Mutating a minibinder against a Bradyrhizobium peptidase M41 domain protein

The binder covers a mostly helical surface, mixing nonpolar and charged side chains, on a peptidase M41 domain-containing protein from an unclassified Bradyrhizobium. The target sequence may be just one domain of that protein. All structures and outcomes here are computed predictions, untested by experiment.

Target: MTNDADTIALSKALDADERAAAIHEAGHAVVAHALGADVSFVEMDLGTGNGASCSRNLGDNSKTLAVLVAGYKAELAVAAHELNLSKMLAAHAVRPKRDYQQMQELLLRLPELERLAVLVEGFTLADEKLKANADVVNRIADALFARRFEDKARIEGARWMCCSQPFIAAGEFGPADVAMLR

Starting binder: MSSSSSRFLAFLGFFLMFFVEIVEKKGLDREEIKEPLRKLLPYVSDEQIEEMADYVMKTIEERRKKKR

In silico complex, binder last:
């Protein structure tokens, strides 16, 4: 079996991008679940990047913010990045995504004096939950990535909407649960 | 550069501009913003924190000039 180096490099770049999208949505689901939200499904729509639907009734602005930032933080936790201020500012010219619009809307509704504290608390909470559940993030991302050729790569939750029991009890989330959600 | 790097970098750029608005409203100085930045971006080096702090303060100063 022989590989073409250019074809392999292009194939790896495309897979890396789709895997990053899968990791992003897995991050949302894992942090939401860890904070007590119902996660009804996890999906990635490769055309738009629109993702999982989960309960928004977390009762806490810092927890809501943690879920909103979790996708990007999951990508950071898994992928190596060279952080460069010039590249960061240039990339800012790209239109903000829905997650950021929702974070901004949340923070702007808060009293100005509370915004920094809520921002710090939410970001910290996301990092803590992702570190504690990194293997679950990877397993969900693997399941989404395996389905990337479908119109929507989607894993159905057993339910569950805004006012329900937790999707998965603490300590029960494992490979069998991911396989069942396919 | 990969899409995943570009997406994360865009996030940091947008976050930094929003952080500027928060700092401006609270009236924090350069030294007061460093610890929040470290907590928000725990993988950033001390040197990069200094660069980000400089950018934030410069941007606030530029905004004040434009409001005249």
């Amino acid at each position: 079996m022989t590989n073409d180096a250019d074809t392999i490099a292009l194939s790896k770049a495309l897979d890396a991008d789709e895997r990053a999208a899968a990791i992003h949505e897995a991050g949302h689901a894992v942090v939401a679940h860890a904070l007590g939200a119902d996660v009804s499904f996890v999906e990635m729509d490769l055309g738009t990047g629109n993702g999982a639907s989960c309960s928004r009734n977390l009762g806490d602005n810092s927890k809501t913010l943690a879920v909103l930032v979790a996708g990007y933080k999951a990508e950071l936790a898994v992928a190596a990045h060279e952080l460069n201020l010039s590249k960061m500012l240039a990339a800012h010219a790209v239109r903000p995504k829905r997650d950021y619009q929702q974070m901004q809307e949340l923070l702007l509704r808060l009293p100005e004096l509370e915004r920094l504290a809520v921002l710090v608390e939410g970001f910290t909470l996301a990092d803590e939950k992702l570190k504690a559940n990194a293997d679950v993030v990877n397993r969900i991302a693997d399941a989404l990535f395996a389905r990337r050729f479908e119109d929507k790569a989607r894993i159905e939750g057993a339910r569950w909407m805004c006012c329900s029991q937790p999707f998965i009890a603490a300590g029960e989330f494992g490979p069998a649960d991911v396989a069942m959600l396919r | 550069m990969s899409s995943s790097s570009s997406r994360f970098l865009a996030f940091l750029g947008f976050f930094l501009m929003f952080f500027v608005e928060i700092v401006e409203k609270k009236g924090l100085d350069r030294e007061e913003i460093k610890e929040p930045l470290r907590k928000l971006l725990p993988y950033v080096s001390d040197e990069q924190i200094e660069e980000m702090a400089d950018y934030v303060m410069k941007t606030i100063e530029e905004r004040r000039k434009k409001k005249r």

The 68-residue binder lays its first helix across this surface, supported by two more helices and the loop between them. Every mutation is made in the binder, on the running best, which is initially the starting design.

Round 1. What does Leu40Met do in the second helix? Result: Predicted affinity rises, and this becomes the running best. Like leucine, methionine touches target Leu119, Val120 and Phe123 and makes a backbone hydrogen bond to Lys73. Its flexible chain may fit this greasy patch more comfortably. Binder Phe8 and Leu12 also gain contacts with target Ala79 and Leu76, respectively.

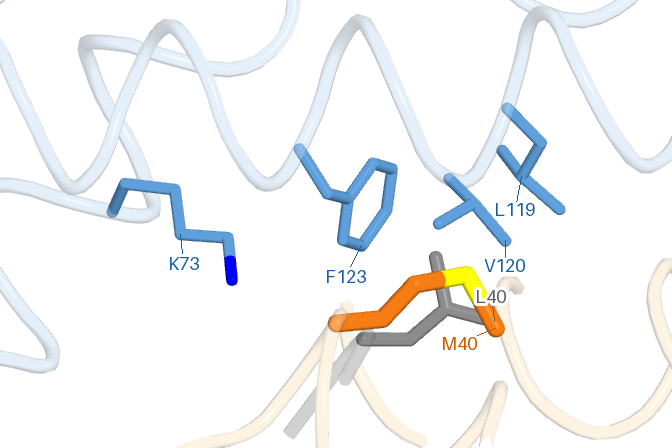
Leu40Met beside target Lys73, Leu119, Val120 and Phe123, with the old side chain gray, the new one orange and target residues blue. Here and below, any dashes link polar atoms that lie close in one sampled model; only those that persist from model to model count as bonds in the text.

Round 2. How does Phe14Val fare in the first helix? Result: The modelled interaction gets weaker, and Phe14 stays. Phenylalanine reaches target Tyr100 and Gln104, whereas valine touches only Tyr100, and binder Phe18 loses target Leu108. A short, branched side chain probably covers too little here and is less suited to a helix.

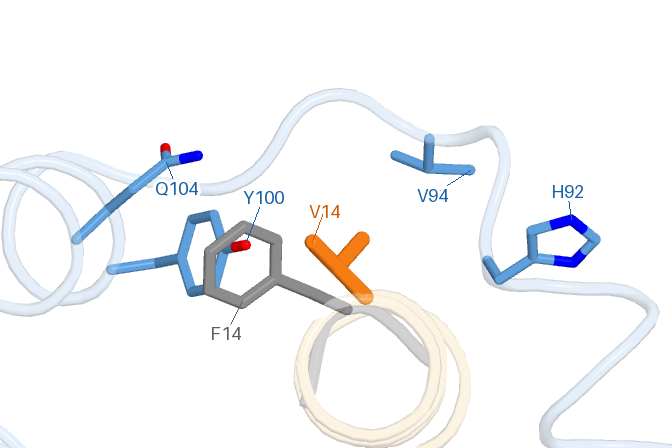
Phe14Val with target His92, Val94, Tyr100 and Gln104.

Round 3. What follows from Tyr43Pro, in the loop after the second helix? Result: The design is a far poorer predicted binder and is dropped. Tyrosine rests against target Leu76, Ala77 and Ala80, but proline holds no lasting contact. Neighboring binder Pro42 trades target Asp127 for Leu76, suggesting that the rigid new residue reshapes the loop.

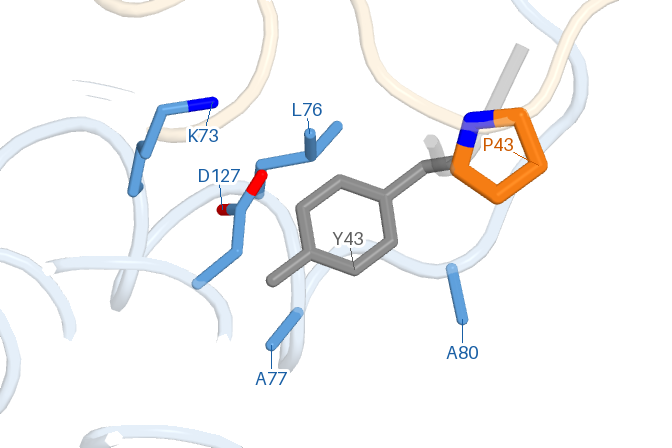
Tyr43Pro with target Lys73, Leu76, Ala77, Ala80 and Asp127.

Round 4. What happens with Phe18Leu in the first helix? Result: Predicted affinity is about level, so the running best stands. Leucine keeps target Gln104 and Leu107 and exchanges Leu108 for Tyr100. A smaller nonpolar side chain apparently serves as well as the ring.

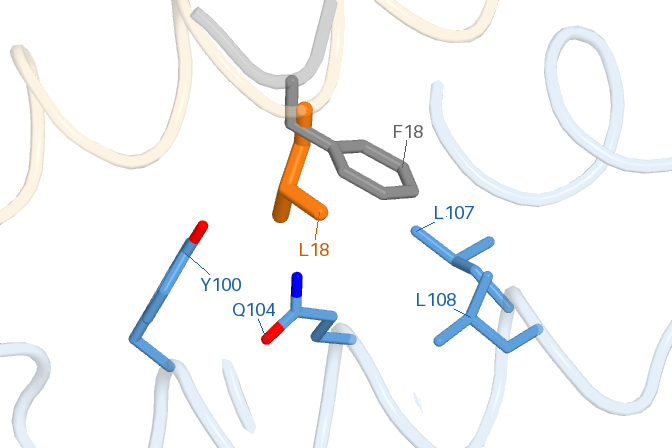
Phe18Leu with target Tyr100, Gln104, Leu107 and Leu108.

Round 5. How does Ser3His + Lys25Thr, at opposite ends of the first helix, compare? Result: The calculation has no real preference, and neither mutation is kept. Histidine touches target Asp17 without serine's hydrogen bond, and threonine touches target Glu112 without lysine's salt bridge. These peripheral polar links may add little, perhaps because water competes for them.

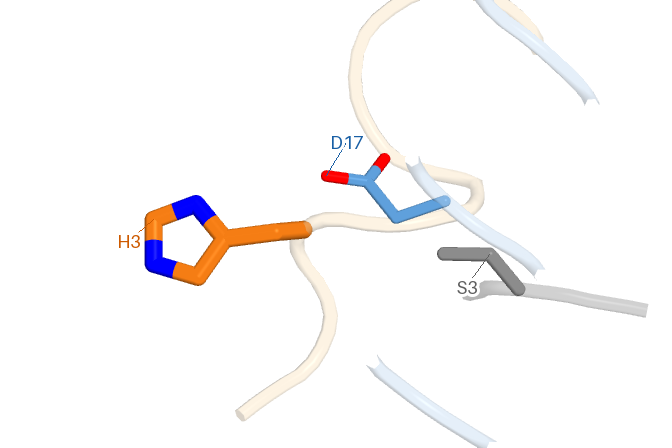
Ser3His near target Asp17, with the old binder laid onto the new pose.

Round 6. What does Tyr43Lys do in the loop? Result: The modelled interaction is essentially unchanged, and Tyr43 stays. Lysine still leans on target Leu76 and hydrogen-bonds to the backbone of Leu76 and Ala77, which may offset the missing ring. Proline's cost therefore seems to involve more than the loss of an aromatic group.

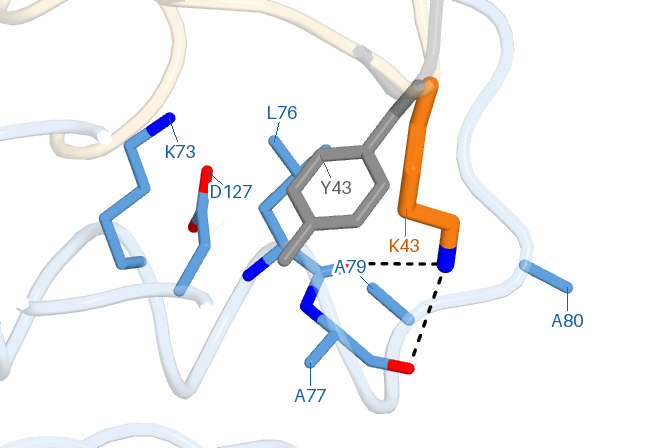
Tyr43Lys with target Lys73, Leu76, Ala77, Ala80 and Asp127.

Round 7. How does Phe8Leu + Met40Tyr, in the first and second helices, fare? Result: By the model, the design is far less likely to bind, and it is discarded. Leu8 keeps target Leu76 and Leu83 and swaps Ala79 for Glu75. Tyr40 retains target Val120 and the backbone bond to Lys73, but loses Leu119 and Phe123, and the binder shifts position. A rigid, polar-tipped ring may fit that patch badly, though the mutations are not tested separately.

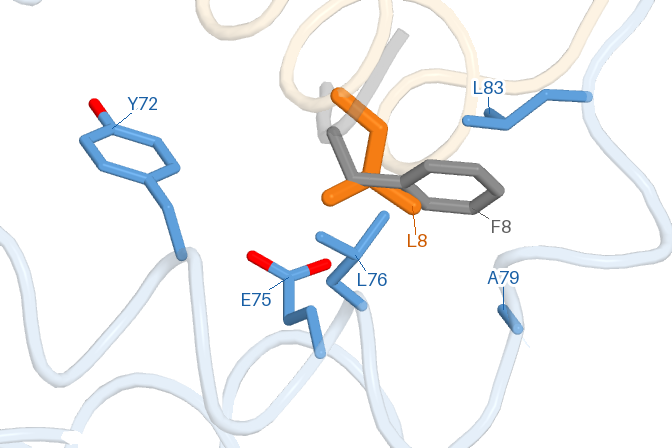
Phe8Leu with target Tyr72, Glu75, Leu76, Ala79 and Leu83.

Round 8. What comes of Ala10Leu + Phe15Leu in the first helix? Result: Predicted affinity falls, leaving the running best in place. Ala10 sits against target Ala91, while Leu10 only grazes target Leu89. Position 15 keeps target Phe123. The binder moves, and its Phe8 loses target Ala79 and Leu83. Crowding at position 10 is plausible, but the lost ring at 15 could also matter.

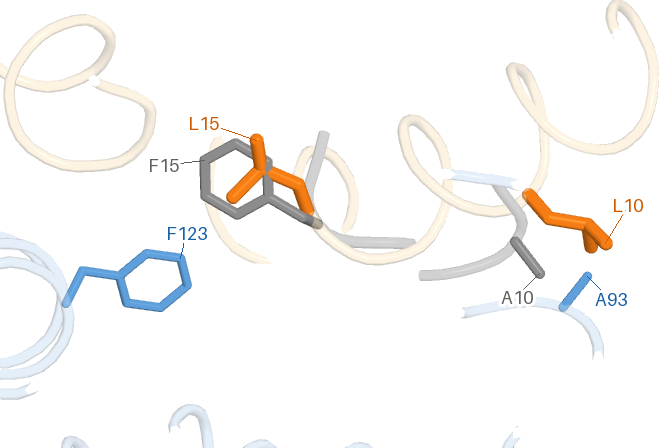
Ala10Leu + Phe15Leu near target Ala93 and Phe123, with the old binder laid onto the new pose.

Round 9. What is the effect of Leu9Lys + Phe19Tyr, also in the first helix? Result: The design is about as good a predicted binder as before and is not adopted. Position 9 still meets target Met88, and position 19 still meets target Leu116. Lysine's hydrocarbon stem and tyrosine's ring probably preserve the nonpolar contact.

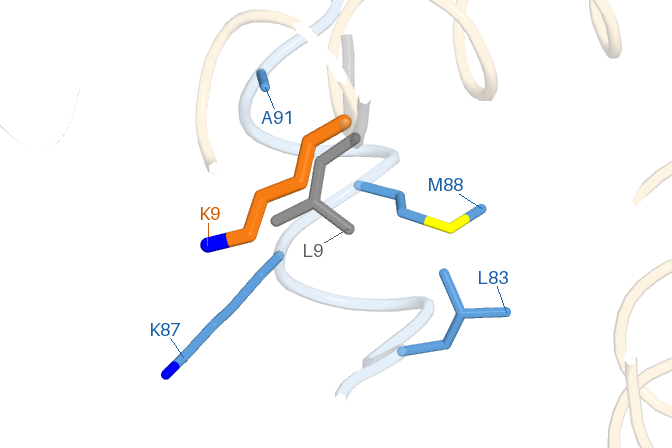
Leu9Lys with target Leu83, Lys87, Met88 and Ala91.

Round 10. How does Arg7Tyr + Phe11Asp, one helical turn apart, compare? Result: The calculation disfavors the pair, and it is set aside. Tyr7 touches target Arg95 and gives up arginine's salt bridge to Glu75. Asp11 keeps target Tyr72 and Tyr100 but loses Val69, Met103 and Phe123. Both the missing charge pair and a carboxylate in a largely nonpolar pocket could be costly.

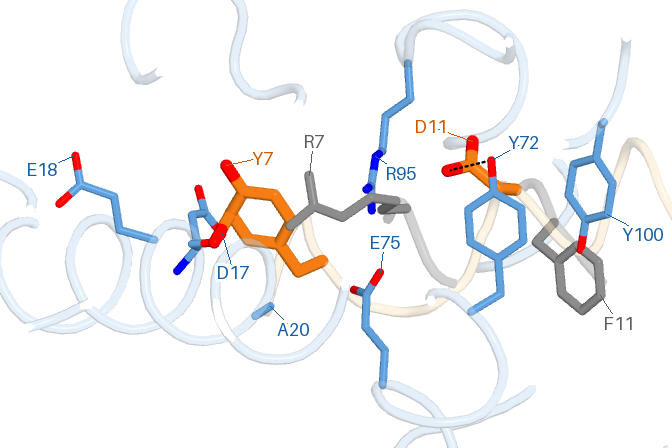
Arg7Tyr + Phe11Asp with target Asp17, Tyr72, Glu75, Arg95 and Tyr100.

Round 11. What does Leu28Tyr do in the loop after the first helix? Result: Predicted affinity hardly moves, and Leu28 stays. Tyrosine sits against target Leu116, which leucine only brushes, but binder Lys26 moves from Leu116 to target Leu113. The ring may simply replace an existing contact.

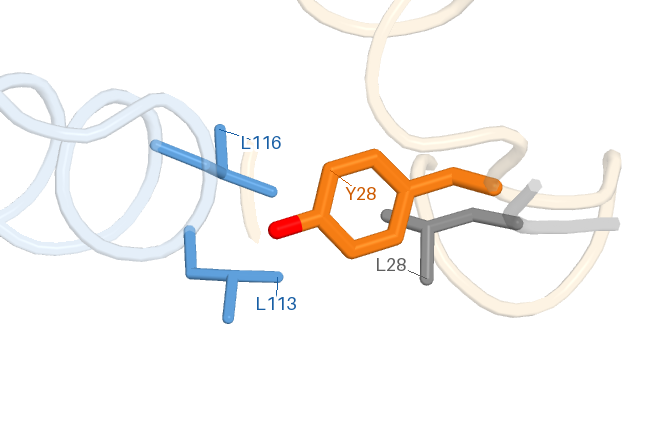
Leu28Tyr with target Leu113 and Leu116.

Round 12. What follows from Leu12Met + Tyr43Glu, in the first helix and the loop after the second? Result: The modelled interaction gets stronger, and both mutations enter the running best. Met12 keeps target Leu83 and Met88 but releases Leu76. Glu43 loses target Ala77 and Ala80, keeps Leu76 and forms a salt bridge with Lys73, despite lying near the like-charged Asp127. That bridge, absent with lysine or tyrosine, is a plausible gain, although methionine may contribute.

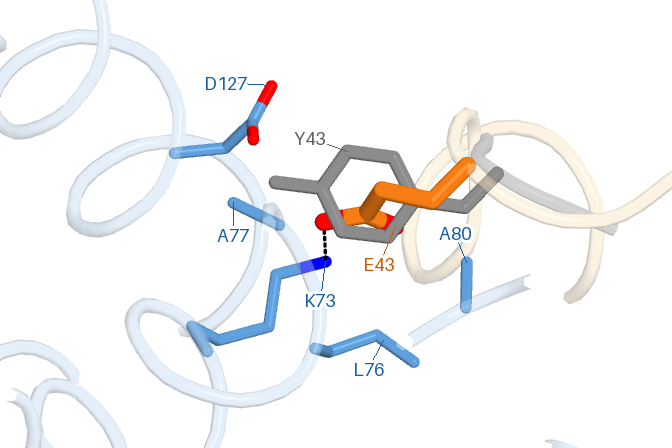
Tyr43Glu with target Lys73, Leu76, Ala77, Ala80 and Asp127.

Round 13. How does Phe8Leu + Phe14His fare in the first helix? Result: The calculation favors this pair, which joins the running best. Leu8 adds target Ala79 to Glu75, Leu76 and Leu83. In the preceding design, Phe14 lies against target His92, Val94, Pro96 and Tyr100. His14 occupies much the same site and adds hydrogen bonds to the backbone of His92 and Val94. Unlike valine, it offers a polar ring, which may suit this loop, though the credit cannot be divided. Leu8 is evidently tolerated here, casting more suspicion on Tyr40 in round 7.

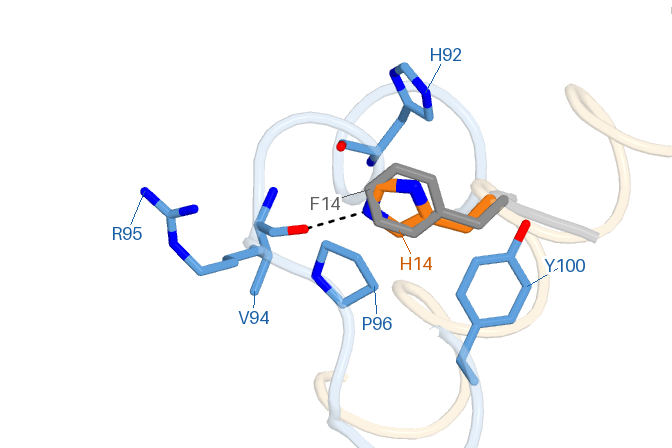
Phe14His with target His92, Val94, Arg95, Pro96 and Tyr100.

Round 14. What happens with Phe18Leu + Tyr55Phe, in the first and third helices? Result: By the model, binding is about equally likely, and neither is retained. Leu18 only skims target Tyr100, Met103 and Leu107, replacing firmer contacts with Gln104, Leu107 and Leu108. Phe55 keeps target Leu89 and adds Leu85. As in round 4, the ring at 18 appears dispensable.

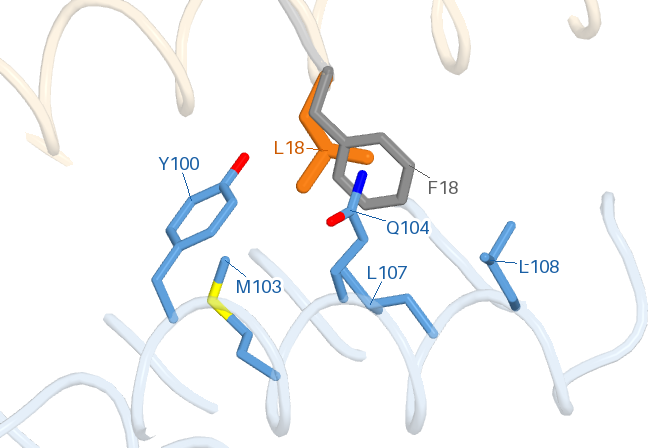
Phe18Leu with target Tyr100, Met103, Gln104, Leu107 and Leu108.

Round 15. What does Phe11Asp + Lys25Arg do in the first helix? Result: The design is a poorer predicted binder, so the running best holds. Arg25 gains a salt bridge to target Glu112. Asp11, however, loses target Tyr100 and Phe123 and sits near the like-charged Glu75, whose salt bridge with binder Arg7 disappears. Aspartate is common to this round and round 10, making it the likelier cause.

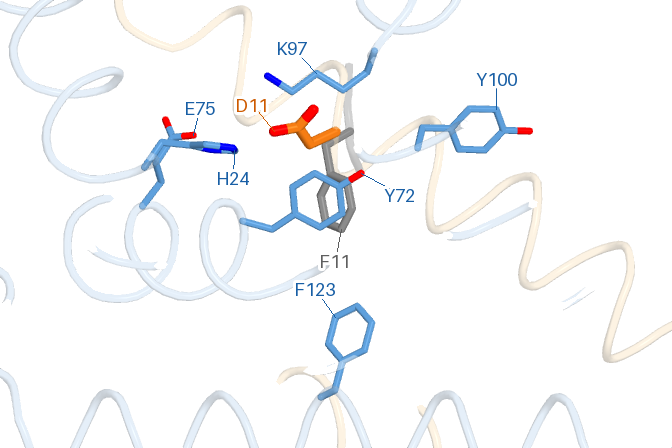
Phe11Asp with target Tyr72, Glu75, Lys97, Tyr100 and Phe123.

The overall best design comes from round 13 and carries Phe8Leu + Leu12Met + Phe14His + Leu40Met + Tyr43Glu. It is a far better predicted binder than the start, with a confidently modelled interface.

Final binder: MSSSSSRLLAFMGHFLMFFVEIVEKKGLDREEIKEPLRKMLPEVSDEQIEEMADYVMKTIEERRKKKR

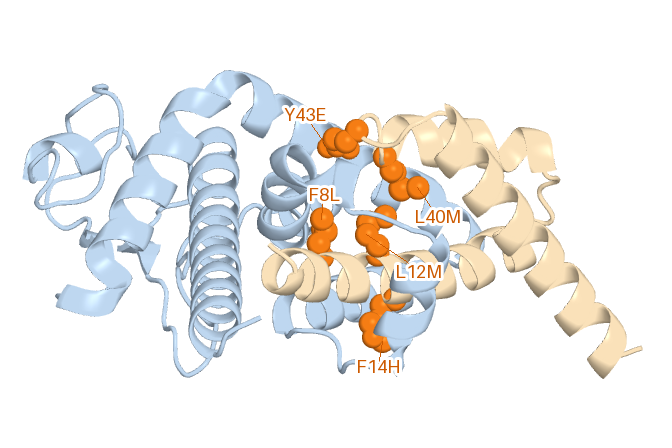
The whole final complex, with the target pale blue, the binder pale orange and side chains that differ from the start as orange spheres.

What does this target want? The predictions favor a nonpolar core: binder Phe11 among target Tyr72, Tyr100 and Phe123, Met40 against Leu119, Val120 and Phe123, and Leu8 and Met12 near Leu83. Around it, the favored design has matched polar groups: binder His14 at the backbone of target His92 and Val94, Glu43 at target Lys73, and Arg7 at target Asp17 and Glu75. Binder positions 3, 9, 18, 19, 25, 28 and 55 tolerate the changes tried.

The predictions argue against valine at binder position 14 and proline at 43. Less certainly, because these appear only in pairs, they disfavor aspartate at 11, tyrosine at 40, and leucines at 10 and 15 together.